User: This site offers an exposed strand edge, with nonpolar side chains on one side and a mix of charges nearby. How does a binder satisfy backbone hydrogen bonds, packing and charge all at once? The target is a transporter, or possibly one domain of it.

Target sequence: MSVYKIIELVGSSPTSWEEAAKLAVETASQSLKDLRVAEVKELDLKIEDGKVTAYRAKVSVSFKYEK

Starting minibinder, 94 residues: SKEREIEEIIESAIREATAAAAPYVYAYEVEGDGKVTLWALLPKGISEKEKEKALKYFKELIDLARDKFRKKGYKFSYELEKKPDKYVARIRIQ

The predicted pose of the binder on its target:
């Protein structure tokens, strides 16, 4: 019997929010089953000394696990 | 609600901690009764040196979360589990 759960992922990238979200989902896919859709919830920037050093994305995913 | 407040505190800690962190993926799930699971997901093929760095950042995130919960009057305890592909913190907020 399989059940779907929702978790929040936070990824970051030095180059773009698109890459941050992709990293989050693809890394999670290495250990979570059946990721189909990820909803981008929040985007932000890490700023140090007036320079953007990271693009960060919080995404919500539903995944399949066994009870 | 307690669960909503817990989720907000966890999200705040992640936001603050990842400002200093390497490009690692964090995940979390807030369950009922003050139970939280927090993960640091490790990329495929990560070196032992990078795994040690990822663990250091994960512990810093946990410490930040603990401080935030304690400032709100909560008790905080956790157990850390190391797996080949992730670190897991099983947290109890009371």
């Amino acid at each position: 019997m399989s059940v779907y759960k929702i978790i929040e992922l936070v990824g970051s990238s030095p180059t773009s929010w698109e890459e941050a979200a992709k990293l989050a989902v693809e890394t999670a896919s290495q250990s979570l089953k059946d990721l189909r859709v990820a909803e981008v919830k929040e985007l932000d920037l890490k700023i140090e000394d007036g320079k953007v050093t990271a693009y960060r994305a919080k995404v919500s995913v539903s995944f399949k696990y066994e009870k | 609600s307690k669960e909503r407040e817990i989720e907000e505190i966890i999200e705040s800690a992640i936001r603050e901690a990842t400002a200093a962190a390497a490009p690692y993926v964090y995940a979390y799930e807030v369950e009922g009764d003050g139970k939280v699971t927090l993960w640091a997901l490790l990329p495929k093929g990560i070196s032992e040196k990078e795994k040690e760095k990822a663990l250091k950042y994960f512990k810093e995130l946990i410490d930040l979360a603990r401080d935030k919960f304690r400032k709100k009057g909560y008790k905080f305890s956790y157990e850390l589990e190391k797996k080949p592909d992730k670190y897991v913190a099983r947290i109890r907020i009371q």

Advisor: The starting design pairs its first strand with that edge, while its first helix faces the charged residues. All structures and binding effects here are predicted, not measured.

User: Binder R15 forms a salt bridge with target E42 and a backbone hydrogen bond to R56, while binder K44 packs and hydrogen-bonds with target Q30. Assume R15->K + K44->A is introduced. Is binding predicted to drop?

Advisor: No, it is predicted to stay about level. K15 keeps both interactions, and A44 keeps the backbone bond, which suggests that the lysine's packing on Q30 matters little. The starting design remains the current lead.

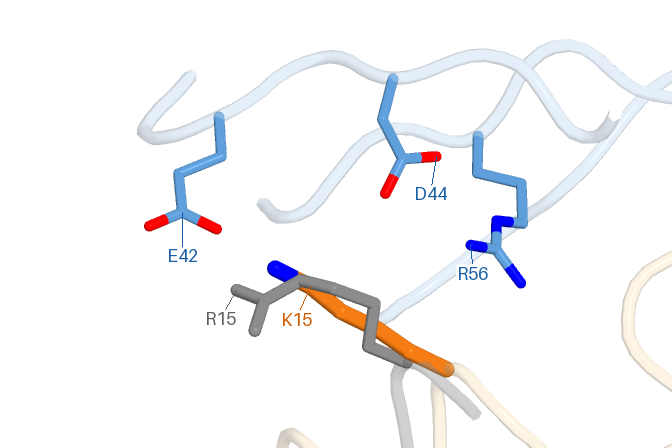
R15->K near target E42, D44 and R56, with the old side chain gray, the new one orange and target residues blue. Throughout, dashed lines are the polar contacts of just the one model drawn; only those that persist from model to model count as bonds in the text.

User: Binder E11, in the first helix, forms a salt bridge with target K58. Does E11->D improve predicted recognition?

Advisor: Yes, predicted recognition improves, and this mutant becomes the current lead. D11 keeps the bridge and packs against K58, which also gains a salt bridge from binder E7 and a hydrogen bond from binder Y28. The shorter acid may let these partners gather around the lysine, outweighing its own proximity to the target's acidic E42.

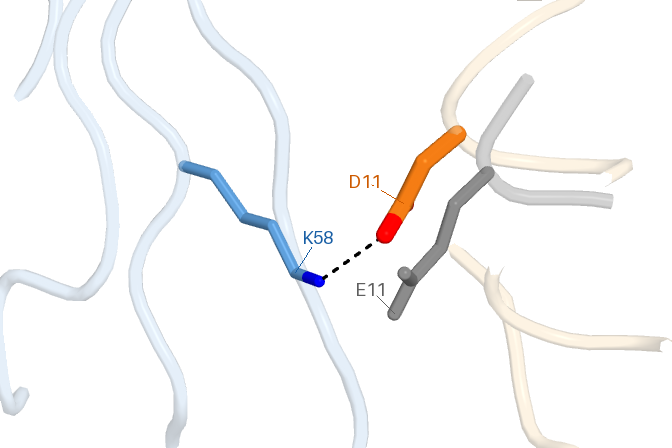
E11->D beside target K58.

User: Binder I14 packs on target V10 and bonds through its backbone to R56, while binder Y26 pairs backbones with V10. Identify the predicted impact of I14->L + Y26->A.

Advisor: Predicted binding strength is essentially unaffected, so neither is kept. L14 loses the V10 packing, but both backbone bonds survive, apparently needing neither original side chain.

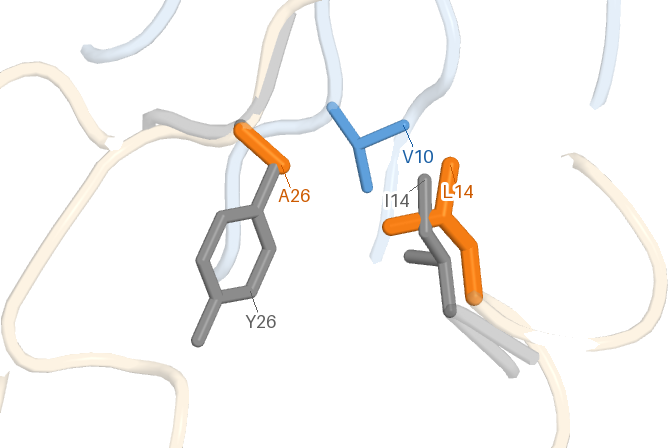
Y26->A and I14->L around target V10.

User: On the binder's first strand, Y24 only grazes target V10, while E29 bridges to target K5 and packs on I7. Pick the word for the predicted binding of Y24->L + E29->N: stronger or weaker?

Advisor: Stronger, and both enter the current lead. N29 hydrogen-bonds to the backbone of target I6, and binder E31 takes over the K5 bridge. L24 still only grazes V10, and binder A20 loses a backbone bond to target S12. The neutral amide plausibly secures the strand's end, though neither replacement is tested alone.

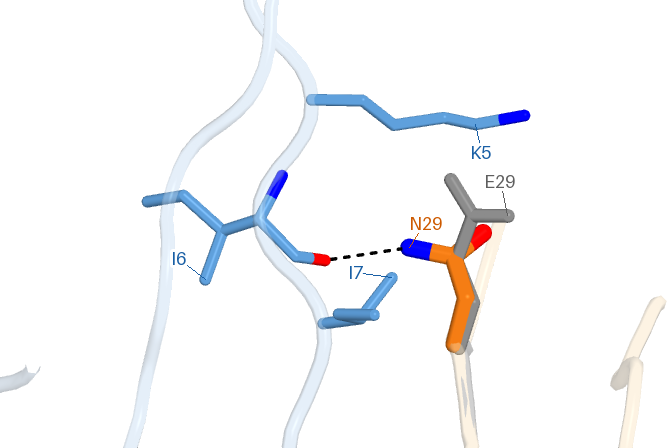
E29->N near target K5, I6 and I7.

User: Binder E7 bridges to target K58 near the like-charged E8, binder Y26 pairs with target V10, and binder A27 brushes target E8 and L9. Does E7->N + Y26->L + A27->E cost any predicted binding?

Advisor: Yes, a great deal, and the mutant is dropped. The prediction finds no reliable binding arrangement, so new contacts cannot be read. A larger, charged residue at 27 may crowd the strand pairing, but the other replacements could also contribute.

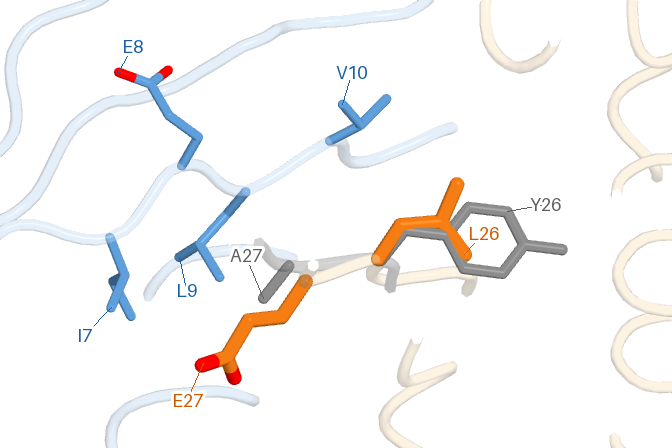
Y26->L and A27->E along target I7, E8, L9 and V10.

User: Binder E31 holds the salt bridge to target K5. Relative to the current lead, is E31->V predicted to bind more tightly or more loosely?

Advisor: More loosely, so E31 stays. Valine makes no lasting target contact, and new packing of binder N29 on target I7 does not compensate. Losing the charge pair is the likely cause.

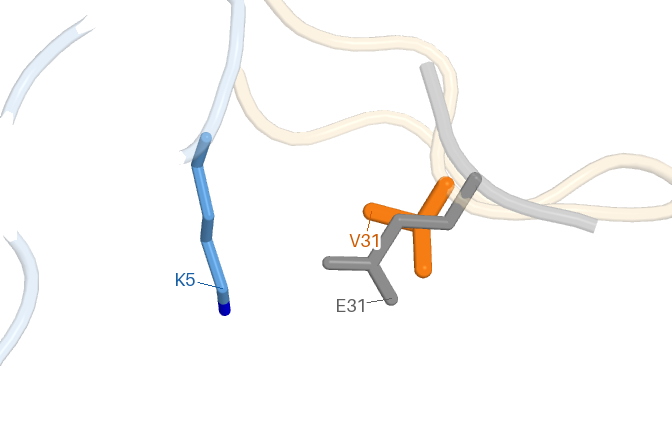
E31->V near target K5.

User: Assume E31->W + K44->S is introduced, replacing that same K5 partner and the binder lysine resting on target Q30. Is binding predicted to drop?

Advisor: Yes, it is predicted to drop, and neither is kept. W31 scarcely reaches K5, and binder N29 loses its bond to target I6. S44 keeps the backbone bond to Q30 and adds another hydrogen bond. As with valine, the missing acid at 31 is the likelier explanation.

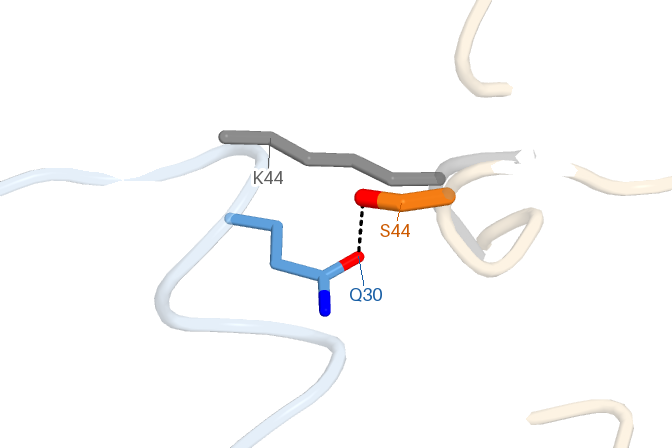
K44->S beside target Q30.

User: Binder Y26 and Y28 pair backbones with target V10 and E8, and Y28 also packs on E8 and hydrogen-bonds to target K58. Does Y26->F + Y28->F improve predicted recognition?

Advisor: No, predicted recognition worsens, so both tyrosines stay. Pairing and E8 packing persist, but F28 lacks the hydroxyl for K58, and binder E31 loses its bridge to target K5. Since an earlier mutant tolerates alanine at 26, the hydroxyl at 28 probably matters more.

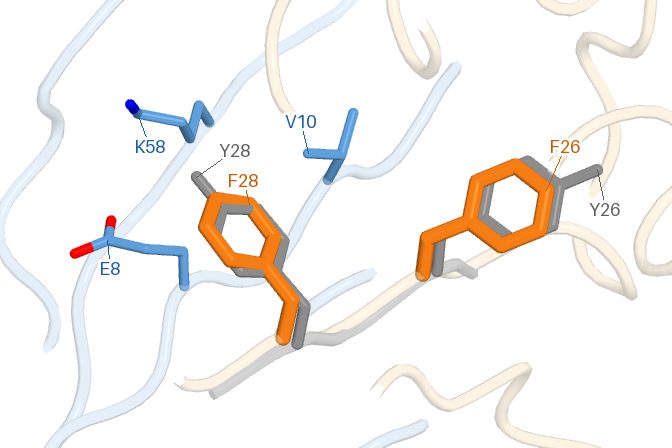
Y28->F and Y26->F near target E8, V10 and K58.

User: Binder D85, in a loop, hydrogen-bonds to target S31. Identify the predicted impact of D85->T.

Advisor: Predicted binding strength is about the same, and the current lead stands. T85 makes only glancing contact with S31, so this peripheral hydrogen bond seems to contribute little.

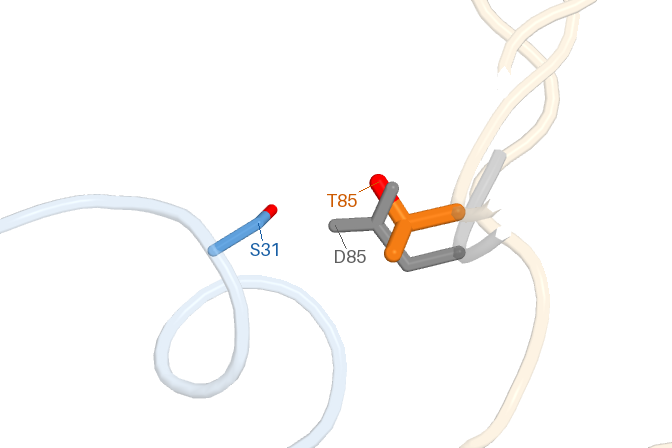
D85->T beside target S31.

User: Binder E16 lightly touches target K46, as binder A27 does target E8 and L9. Is the predicted binding of E16->Y + A27->H stronger or weaker?

Advisor: Far weaker, with no dependable pose, and the mutant is discarded. Both mutants that enlarge A27 lose their pose, hinting at little room against the target strand, although neither isolates that position.

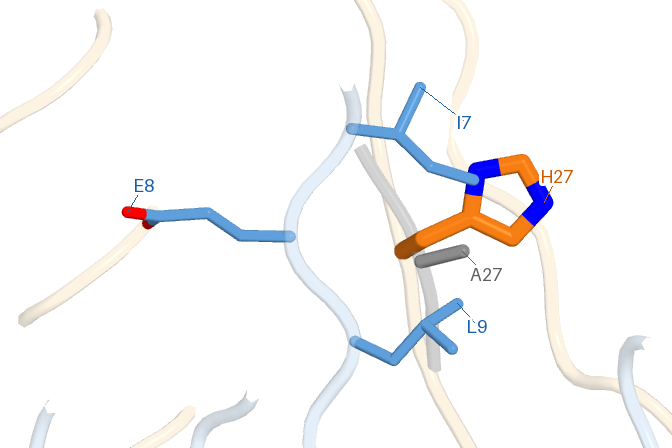
A27->H against target I7, E8 and L9.

User: Binder Y28 engages target E8 and K58, while binder K86 skims target S31. Does Y28->E + K86->R cost any predicted binding?

Advisor: Yes, the predicted loss is large, and neither is kept. E28 retains the backbone pairing but puts negative charge beside E8 and loses the K58 bond. Binder E7 also loses K58, and binder N29 loses target I6. R86 only skims target S31 and L32. Repulsion in an already acidic cluster is a plausible cause.

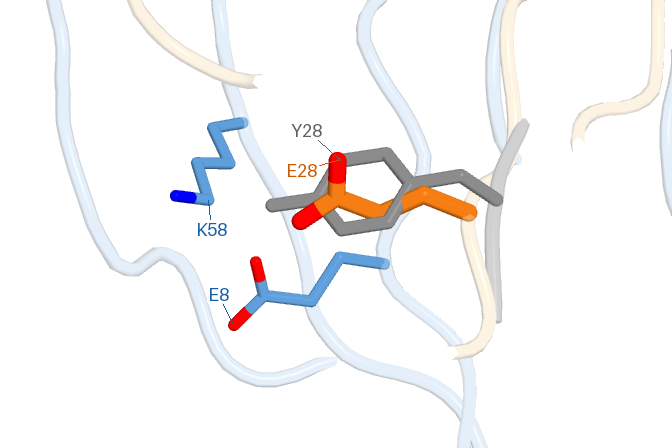
Y28->E near target E8 and K58.

User: Binder K35 has no lasting target contact, binder L42 brushes target T27 and Q30, and binder K86 skims target S31. Is K35->R + L42->S + K86->A predicted to be tighter or looser than the current lead?

Advisor: Tighter, and all three are carried forward. S42 makes a backbone hydrogen bond to Q30, and neighboring binder P43 now packs on target L23 and T27. Neither R35 nor A86 makes steady contact. The smaller residue at 42 may let the loop settle against the target helix, though the credit cannot be separated.

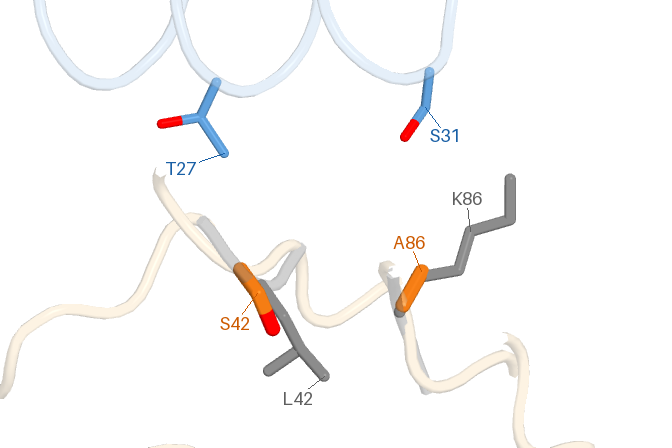
L42->S and K86->A near target T27 and S31.

User: Binder I14 packs on target V10, and binder A21, in the loop before the first strand, has no steady contact. Assume I14->A + A21->V is introduced. Is binding predicted to drop?

Advisor: No, it is predicted to rise, making this the current lead. A14 gives up V10 but has a backbone bond to target R56, and V21 gains one to target S12. Binder A22 packs on target S13 and P14, and binder E7 on target E8, while binder R15 and K44 each lose a backbone bond. Together the replacements may reseat the helix and loop.

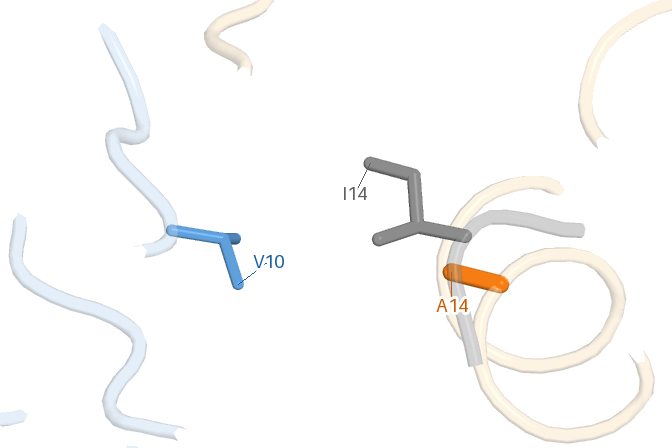
I14->A beside target V10.

User: Binder V25 packs on target L23, A24 and T27, binder Y28 engages target E8 and K58, and binder N29 bonds to target I6. Does V25->N + Y28->F + N29->T improve predicted recognition?

Advisor: No, predicted recognition is much worse, with no trustworthy pose, so the current lead stands. A polar amide probably suits the largely nonpolar patch around 25 poorly, but the mutant also removes two hydrogen-bonding groups.

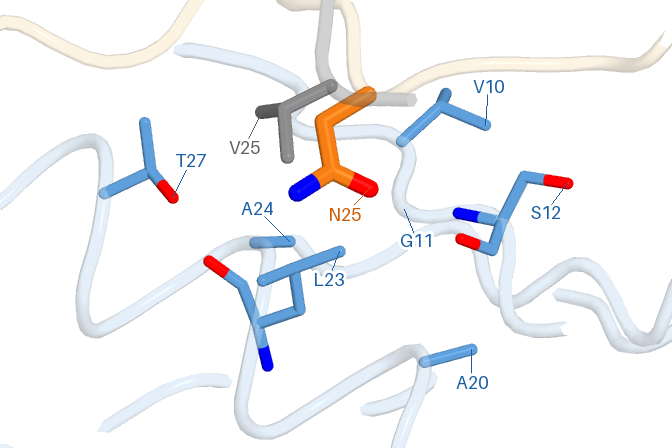
V25->N, laid onto the earlier design's pose, among target V10, G11, S12, A20, L23, A24 and T27.

User: Binder R15 now bridges to target E42 and D44, binder L24 pairs with and packs on target S12, and binder N29 bonds to target I6. Identify the predicted impact of R15->I + L24->D + N29->W.

Advisor: Predicted binding strength falls sharply, and none is kept. I15 loses both salt bridges, and D24 keeps only the backbone pairing. W29 packs on target K5, I7, F63 and Y65 but gives up the I6 bond, while binder E7 and Y28 lose target K58. The added packing apparently cannot offset so many lost interactions.

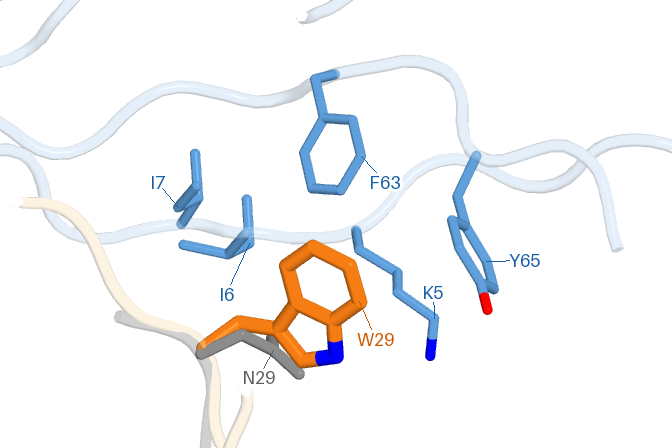
N29->W near target K5, I6, I7, F63 and Y65.

User: With binder V25 on target L23, A24 and T27, and binder N29 bonded to target I6, is the predicted binding of V25->T + N29->T stronger or weaker?

Advisor: Much weaker, so the current lead stands. T25 keeps A24 and T27 but loses L23, and T29 packs on target I7 instead of bonding to I6. Binder L24 and L41 also lose packing contacts. Threonine resembles valine in shape, so its polarity may be at fault, though the lost bond at 29 could matter as much.

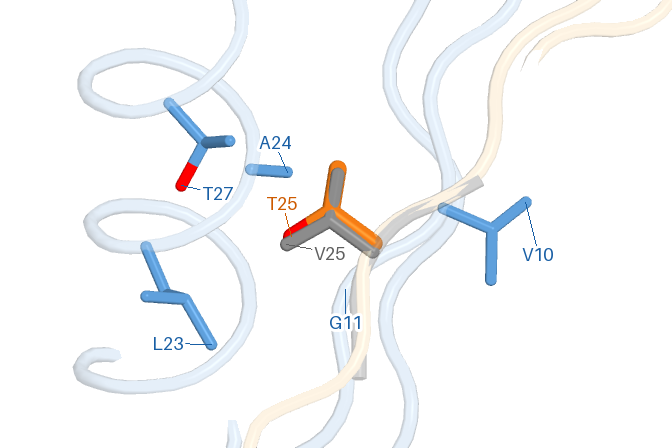
V25->T among target V10, G11, L23, A24 and T27.

User: Which design is best overall, and what does this target want from a binder?

Advisor: The best carries E11->D + I14->A + A21->V + Y24->L + E29->N + K35->R + L42->S + K86->A. It is predicted to bind far better than the start, with a confidently modelled interface.

Final sequence: SKEREIEEIIDSAAREATAAVAPLVYAYNVEGDGRVTLWALSPKGISEKEKEKALKYFKELIDLARDKFRKKGYKFSYELEKKPDAYVARIRIQ

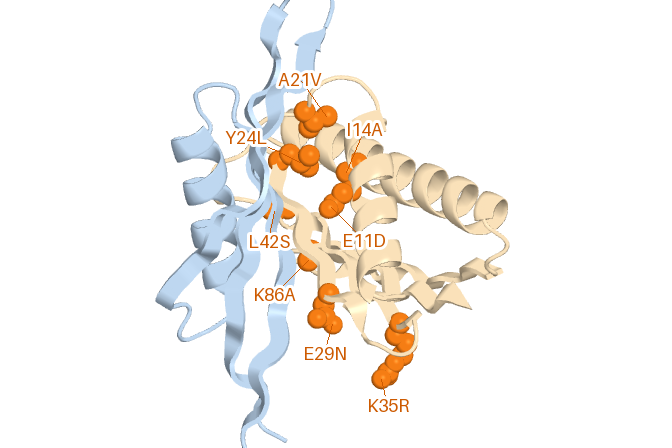
The final complex, with the target pale blue, the binder pale orange and side chains that differ from the start as orange spheres.

The predictions favor a binder strand whose positions 24, 26 and 28 pair backbones with target S12, V10 and E8. Between them, they favor nonpolar valine at 25 against the target helix and small alanine at 27, with asparagine at 29 reaching the backbone of target I6. Around the strand, they favor complementary polar groups: binder E7, D11 and Y28 for target K58, binder E31 for target K5, and a positive residue at 15 for target E42 and D44. Alanine at 14, valine at 21 and serine at 42 accompany closer loop contacts, while the side chains at 26, 44 and 85 look more forgiving.

The predictions argue against removing the acid at 31. Less firmly, because these replacements come in combinations, they argue against polarity at 25, bulk at 27, an acid or a missing hydroxyl at 28, and trading the hydrogen bond at 29 for packing.